Target, a YtoQ family protein: MIWTVYLSGEIHTDWRERIQAGCAELELPVEFVSPNTDHDSSDAAGDHLGTEENPFWRDHKSSKVNAIRTKNLIESANIGVVRFGSQYKQWNAAFDAGYLAALDTPYITLHDADIIHPLKEVDAAAMAWAQEPEQVVEILRYVTQGK

Starting design, a 71-residue minibinder: HHHDEDFANLTPEEKEERKKELRELALETMEKAEYLNAKYGGSDGMPDEIIEELMKDIFEIPDYAIKLKNN

A model of the two together, with the target as the first chain:
Amino acid sequence: MIWTVYLSGEIHTDWRERIQAGCAELELPVEFVSPNTDHDSSDAAGDHLGTEENPFWRDHKSSKVNAIRTKNLIESANIGVVRFGSQYKQWNAAFDAGYLAALDTPYITLHDADIIHPLKEVDAAAMAWAQEPEQVVEILRYVTQGK
Amino acid sequence: HHHDEDFANLTPEEKEERKKELRELALETMEKAEYLNAKYGGSDGMPDEIIEELMKDIFEIPDYAIKLKNN
Repeated sequence: MIWTVYLSGEIHTDWRERIQAGCAELELPVEFVSPNTDHDSSDAAGDHLGTEENPFWRDHKSSKVNAIRTKNLIESANIGVVRFGSQYKQWNAAFDAGYLAALDTPYITLHDADIIHPLKEVDAAAMAWAQEPEQVVEILRYVTQGK
Repeated sequence: HHHDEDFANLTPEEKEERKKELRELALETMEKAEYLNAKYGGSDGMPDEIIEELMKDIFEIPDYAIKLKNN
């Protein structure tokens, strides 16, 4: 079985690359999907649904398409990884964790210890909490063993 | 938020209905969050009080999910 791993979180550090590299090094049976984080690509999604003269309405069409895409990506995943950076008010990461929880899809949180308390609801529903990307790799190694 | 729900006394049928309602709530919350994100030009443009309200709504989802799962 190839596990589909949904990677959600901040785009300013190399946490995704470290997870992907660690999994490749161990030859784990995983593949990765992530939300669309390219602002130009995200804005252009509205243009595929038809031309809008008002930029405000164009942004609303893009938001609906991105929500559909995000829903489909999360629903395709066997397991999630949700990364929080130095600030816990990353609503998009918290949202992805909530939706994974609502689908009863297991997920791992990845964040520093200093934000455990603000994230308590998110961490309580998680299967595991990791502080470093390499710890996520070890969790994925464990859960994919025997497959 | 205060819940009037007694999770320990839900029948299996009531738990399944609550799970369905939770998934629908999660989808509605996703659409709201994406709308607010577009309206304010991303999280950096979103006023703090809007972010706090959105995060409160978002955090209810995993909290409710774990209560359904554990009971």

The site is a largely helical face of the target, where Trp91, Phe95 and Tyr99 lie among small residues such as Ala94, Gly98 and Ala102, with Lys89 and Glu121 toward the edges. The binder covers it with two helices and the loop between them. All structures and binding outcomes here are computed, and none has been measured.

## Candidate 1: Ser43Tyr

Ser43Tyr makes the starting design less likely to bind, by the model. The binder's Ser43 sits in the loop and hydrogen bonds to the target's Trp91. With tyrosine there is no reliable pose to inspect, so it is only a guess that the ring is too bulky to replace a small hydroxyl side chain. The starting design remains the current lead.

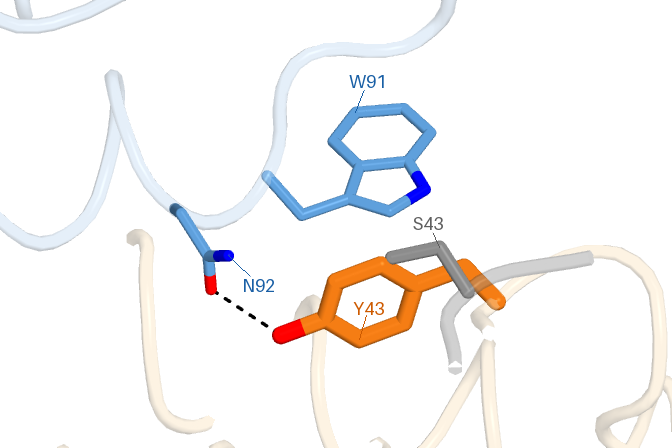
Ser43Tyr near the target's Trp91 and Asn92, with the old side chain gray, the new one orange and target residues blue. These views use one predicted model apiece and draw its polar contacts as dashes; the description keeps to bonds found in a majority of the models.

## Candidate 2: Glu34Gly

With Glu34Gly, predicted binding becomes less likely. Glu34, in the binder's first helix, rests against the target's Ser63 and Ala67 and makes a backbone hydrogen bond to Ser63. Glycine removes the side chain and tends to loosen helices. Either could matter, but the modelled complex is too uncertain to say, and Glu34 stays.

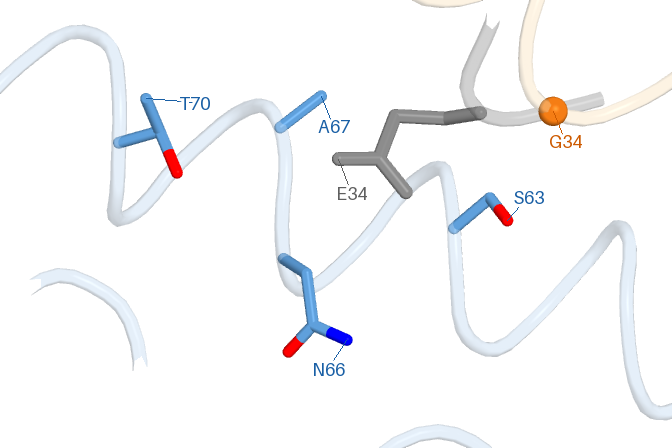
Glu34Gly beside the target's Ser63, Asn66, Ala67 and Thr70.

## Candidate 3: Pro62Leu

Pro62Leu is far more likely to bind, by the model. Proline in the binder's second helix touches the target's Gly98 and Glu121, whereas leucine reaches Val122 and Ala125. Leucine probably suits this nonpolar patch better, and it restores a backbone NH that proline cannot offer the helix.

Elsewhere, the binder's Ala33 moves from the target's Trp91 to Phe95, its Ser43 bonds to the target's Asn92, and its Ile51 meets the target's Tyr88. This candidate becomes the current lead.

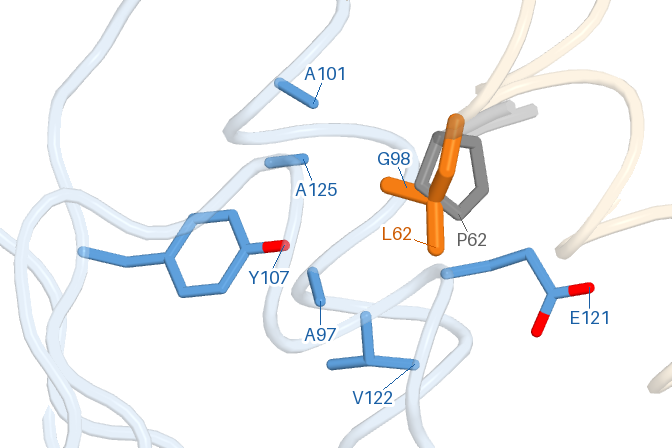
Pro62Leu among the target's Gly98, Glu121, Val122 and Ala125.

## Candidate 4: Ala26Trp

The model rates Ala26Trp much less likely to bind than the current lead. Ala26, in the first helix, lies against the target's Tyr99. Tryptophan keeps that contact, adds Ile74, Phe95 and Gly98, and hydrogen bonds to the Phe95 backbone. However, the binder's Leu27 and Met30 both lose Tyr99. The large ring seems to displace its neighbours from a spot that alanine already fits, and the swap is dropped.

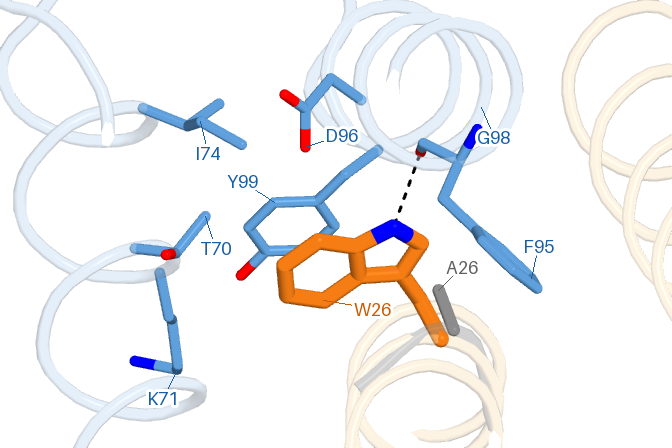
Ala26Trp near the target's Ile74, Phe95, Gly98 and Tyr99, with the old binder laid onto the new pose.

## Candidate 5: Glu34Gln

Glu34Gln raises the predicted likelihood of binding. In the current lead, the binder's Glu34 simply leans on the target's Ala67. Glutamine keeps that contact and hydrogen bonds to both the Ala67 backbone and Thr70. Its amide has the same reach as glutamate but is uncharged and can donate hydrogen bonds, which plausibly explains the gain. The swap is carried forward, although a few contacts lapse, including the bond from the binder's Ser43 to the target's Asn92.

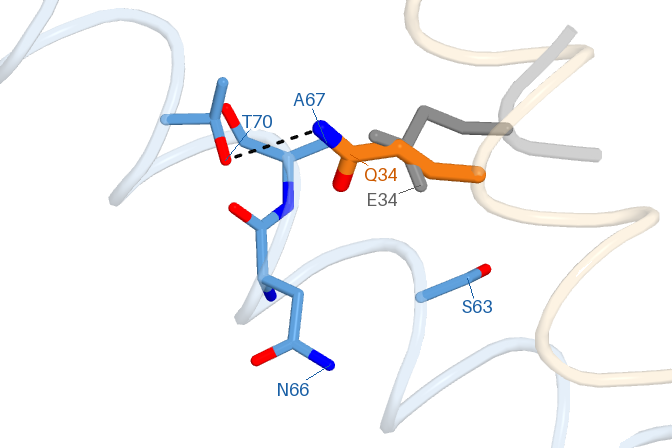
Glu34Gln beside the target's Ser63, Ala67 and Thr70.

## Candidate 6: Lys69Arg

Lys69Arg leaves the design about as likely to bind, by the model. Lys69, near the end of the binder's second helix, now only grazes the target's Asp104. Arginine instead hydrogen bonds to the backbone of the target's Ala125. A bond at the rim may add little because water competes for it. The current lead keeps lysine.

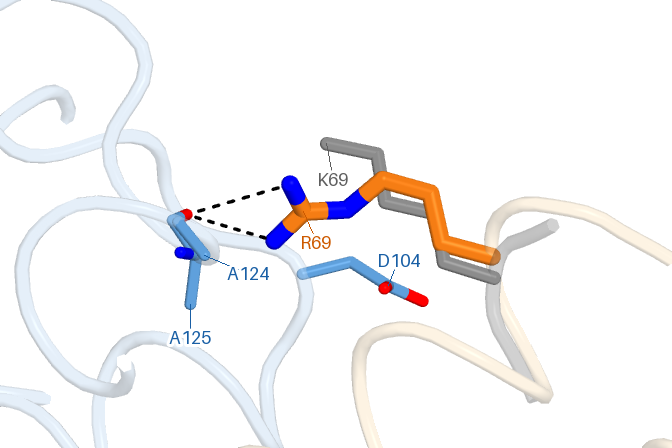
Lys69Arg near the target's Asp104, Ala124 and Ala125.

## Candidate 7: Leu22Ile

Binding is predicted to be far less likely with Leu22Ile. Both side chains touch the target's Ala102 from the first helix, so the local contact does not explain the drop. Farther away, the binder's Gln34 loses its bond to the target's Thr70, and its Ser43 loses one to the target's Lys89 backbone. Isoleucine branches close to the backbone and might shift how the helix sits. Leu22 is retained.

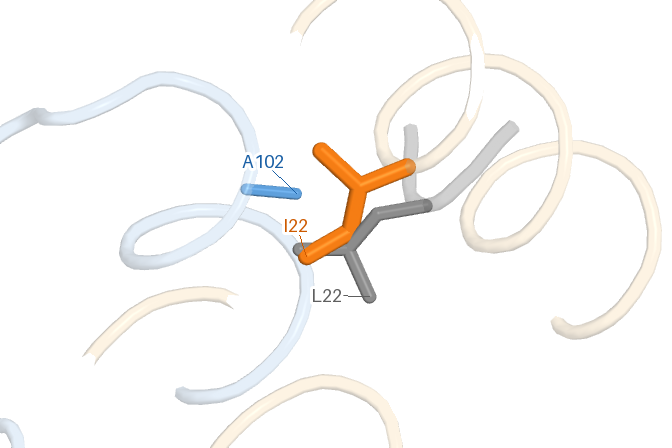
Leu22Ile against the target's Ala102.

## Candidate 8: Met30Ala

Met30Ala leaves the binder much less likely to bind in the model. From the first helix, Met30 spreads across the target's Thr70, Ile74, Phe95 and Tyr99, while alanine reaches only Phe95. The binder's Leu27 also loses the target's Tyr99. A long, flexible, nonpolar side chain appears necessary to fill this space between target helices, so methionine stays.

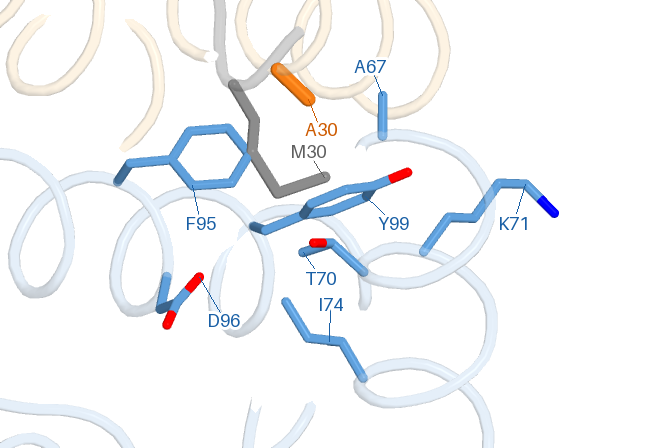
Met30Ala among the target's Thr70, Ile74, Phe95 and Tyr99.

## Candidate 9: Gln34Ser

For Gln34Ser, the computed likelihood of binding falls sharply. The binder's glutamine hydrogen bonds to the target's Thr70 and Ala67 backbone, but serine only rests against Ser63. Although polar, it is probably too short to reach the same partners. The current lead is unchanged.

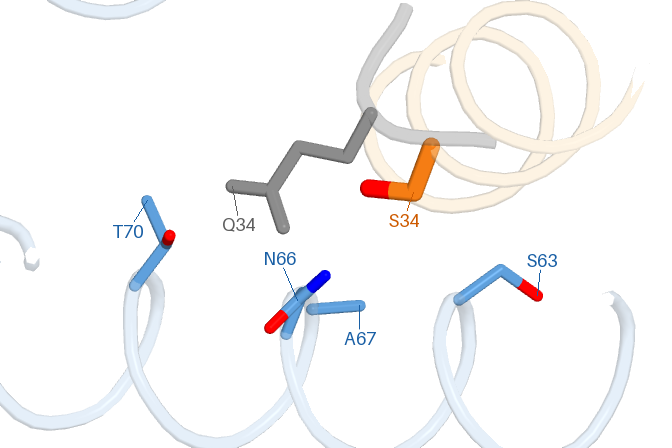
Gln34Ser beside the target's Ser63, Ala67 and Thr70.

## Candidate 10: Arg23Met

Arg23Met is far less likely to bind, by the model. Arg23, in the first helix, lies on the target's Ala102 and Leu103. Methionine keeps both and adds Tyr99, which looks harmless locally. Yet the binder's Gln34 loses its hydrogen bonds, and its Ala33 slips from the target's Phe95 to Trp91. The added nonpolar contact may come at the cost of a shifted helix. Arginine is kept.

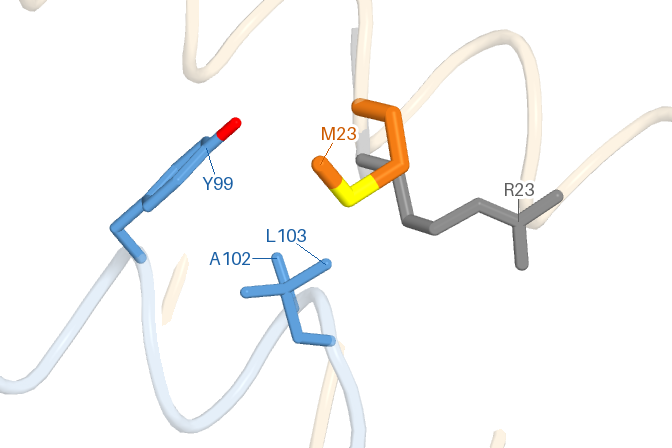
Arg23Met near the target's Tyr99, Ala102 and Leu103.

## Candidate 11: Gly42Leu

With Gly42Leu, the model finds binding much less likely. Neither residue makes lasting contact with the target from this loop position. Even so, the binder's Met30 loses the target's Phe95, and the binder's Gln34 loses its hydrogen bonds. Glycine allows backbone angles that leucine strains to adopt, so the loop may need it to position the helices. The swap is set aside.

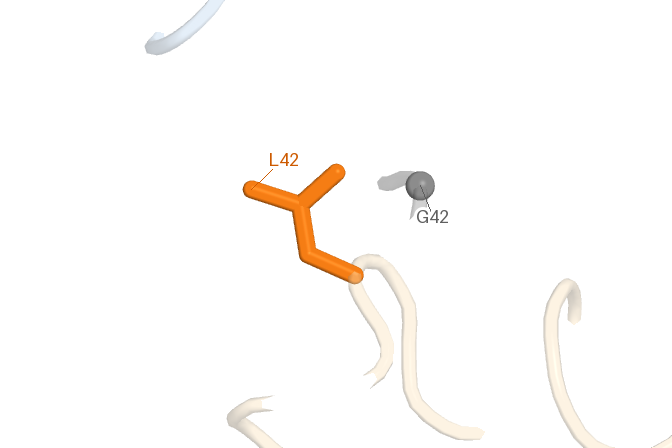
Gly42Leu in the binder, with no target residue close enough to be drawn.

## Candidate 12: Leu27Arg

Leu27Arg greatly lowers the predicted chance of binding. Leu27, in the first helix, touches the target's Lys71 and Tyr99, and arginine keeps only Lys71. The likely costs are the lost nonpolar contact with the ring and a positive charge placed beside a lysine. The current lead retains leucine.

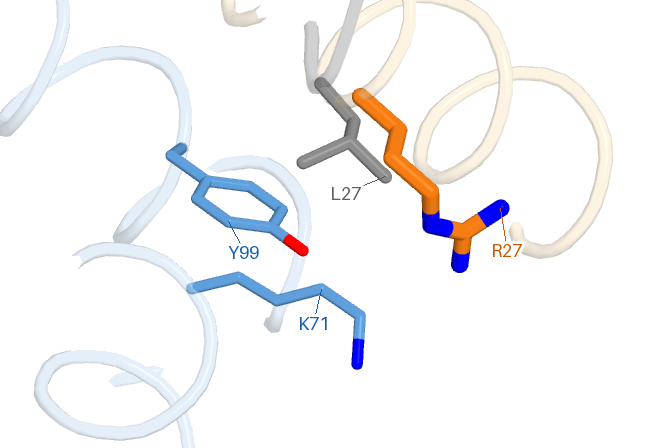
Leu27Arg beside the target's Lys71 and Tyr99.

## Candidate 13: Gln34Asn

By the model, Gln34Asn is much less likely to bind. Asparagine carries the same amide on a chain one carbon shorter. It merely brushes the target's Ser63 and Ala67, without glutamine's hydrogen bonds. Together with the serine result, this suggests that binder position 34 needs reach as well as suitable chemistry. Gln34 stays.

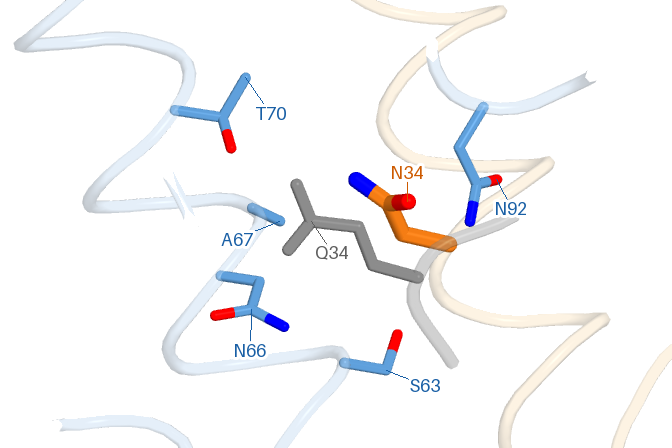
Gln34Asn near the target's Ser63, Ala67 and Thr70.

## Candidate 14: Met55Val

Modelled binding becomes far less likely with Met55Val. Met55 extends from the binder's second helix to the target's Trp91, Ala94 and Phe95, whereas valine touches only Trp91. Valine is also nonpolar, so its shorter, branched shape is the probable problem, leaving this patch underfilled. The swap is not kept.

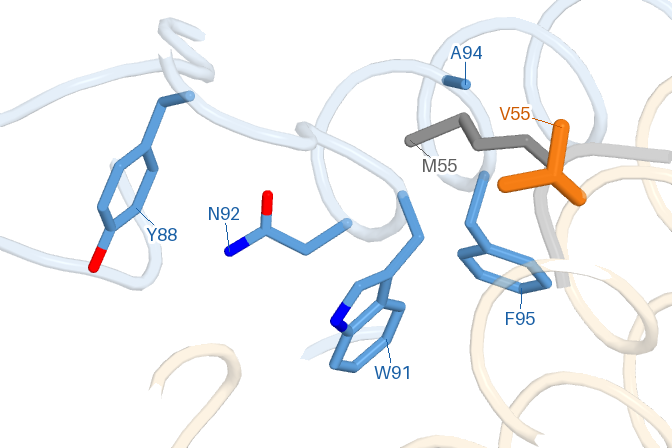
Met55Val against the target's Trp91, Ala94 and Phe95.

## Candidate 15: Ile51Phe

Ile51Phe is more likely to bind, by the model. Ile51, early in the second helix, touches the target's Tyr88 and Lys89. Phenylalanine holds both and extends to Phe95, while the binder's Ser43 regains its bond to the target's Asn92. Here a larger ring seems to have room to join the target's aromatic cluster. This candidate becomes the current lead.

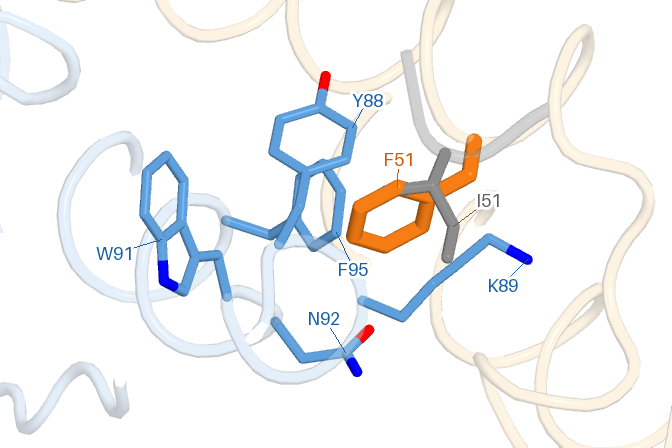
Ile51Phe among the target's Tyr88, Lys89 and Phe95.

## Candidate 16: Phe51Tyr

Phe51Tyr leaves the predicted likelihood of binding essentially unchanged. Tyrosine gives up phenylalanine's contacts with the target's Tyr88, Lys89 and Phe95, instead touching Gln90 and hydrogen bonding to the Trp91 backbone. In the binder's loop, Ser43 and Met46 lose their hydrogen bonds, while Asp44 gains one to the target's Lys89 backbone. The gains and losses appear to balance, and the current lead keeps phenylalanine.

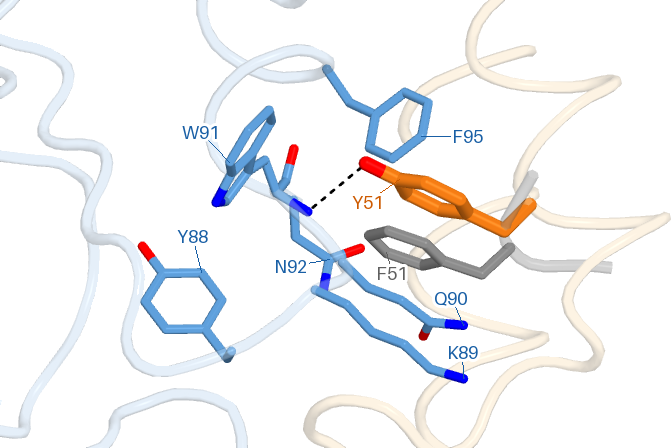
Phe51Tyr near the target's Tyr88, Lys89, Gln90, Trp91 and Phe95.

## Candidate 17: Phe51Glu

Phe51Glu makes binding far less likely in the model. Glutamate touches the target's Lys89 and Trp91, but loses Tyr88 and Phe95 and shows no salt bridge to the lysine. The binder's Met55 also loses the target's Tyr88. A charged group is probably a poor substitute for a ring in these aromatic surroundings, and Phe51 stays.

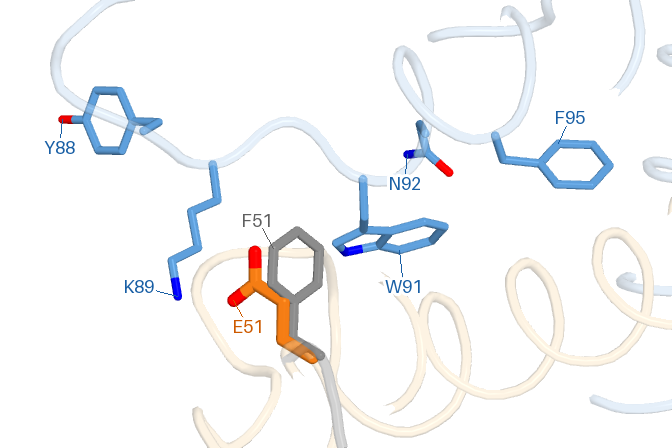
Phe51Glu near the target's Tyr88, Lys89, Trp91 and Phe95.

## The final design

The best design overall is candidate 15, which carries Glu34Gln/Ile51Phe/Pro62Leu. By the model, it is far more likely to bind than the starting design, and its interface is predicted with confidence.

Final sequence: HHHDEDFANLTPEEKEERKKELRELALETMEKAQYLNAKYGGSDGMPDEIFEELMKDIFEILDYAIKLKNN

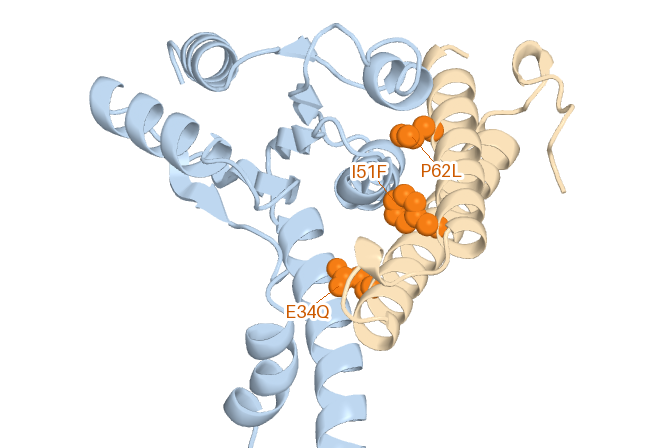
The whole final complex, with the target pale blue, the binder pale orange and the side chains that differ from the start as orange spheres.

## What this target wants

The predictions favor a nonpolar core around the target's Phe95 and Tyr99. On the binder, that means long, flexible methionines at 30 and 55, leucine at 27 and a small alanine at 26. They also favor an aromatic ring at 51, either phenylalanine or tyrosine, and leucine at 62 facing the target's Val122.

Beside this core, the model prefers glutamine at binder position 34, long enough to hydrogen bond to the target's Thr70. It also favors keeping the binder's Leu22, Arg23, Gly42 and Ser43, though the reasons are less clear. Lysine and arginine serve about equally at 69.

The predictions argue against shortening the binder's side chains at 30, 34 or 55, adding bulk at 26, 42 or 43, and placing arginine at 27 or glutamate at 51. Extra contacts at one position can coincide with a worse prediction when others are lost, so each swap is best judged across the whole interface.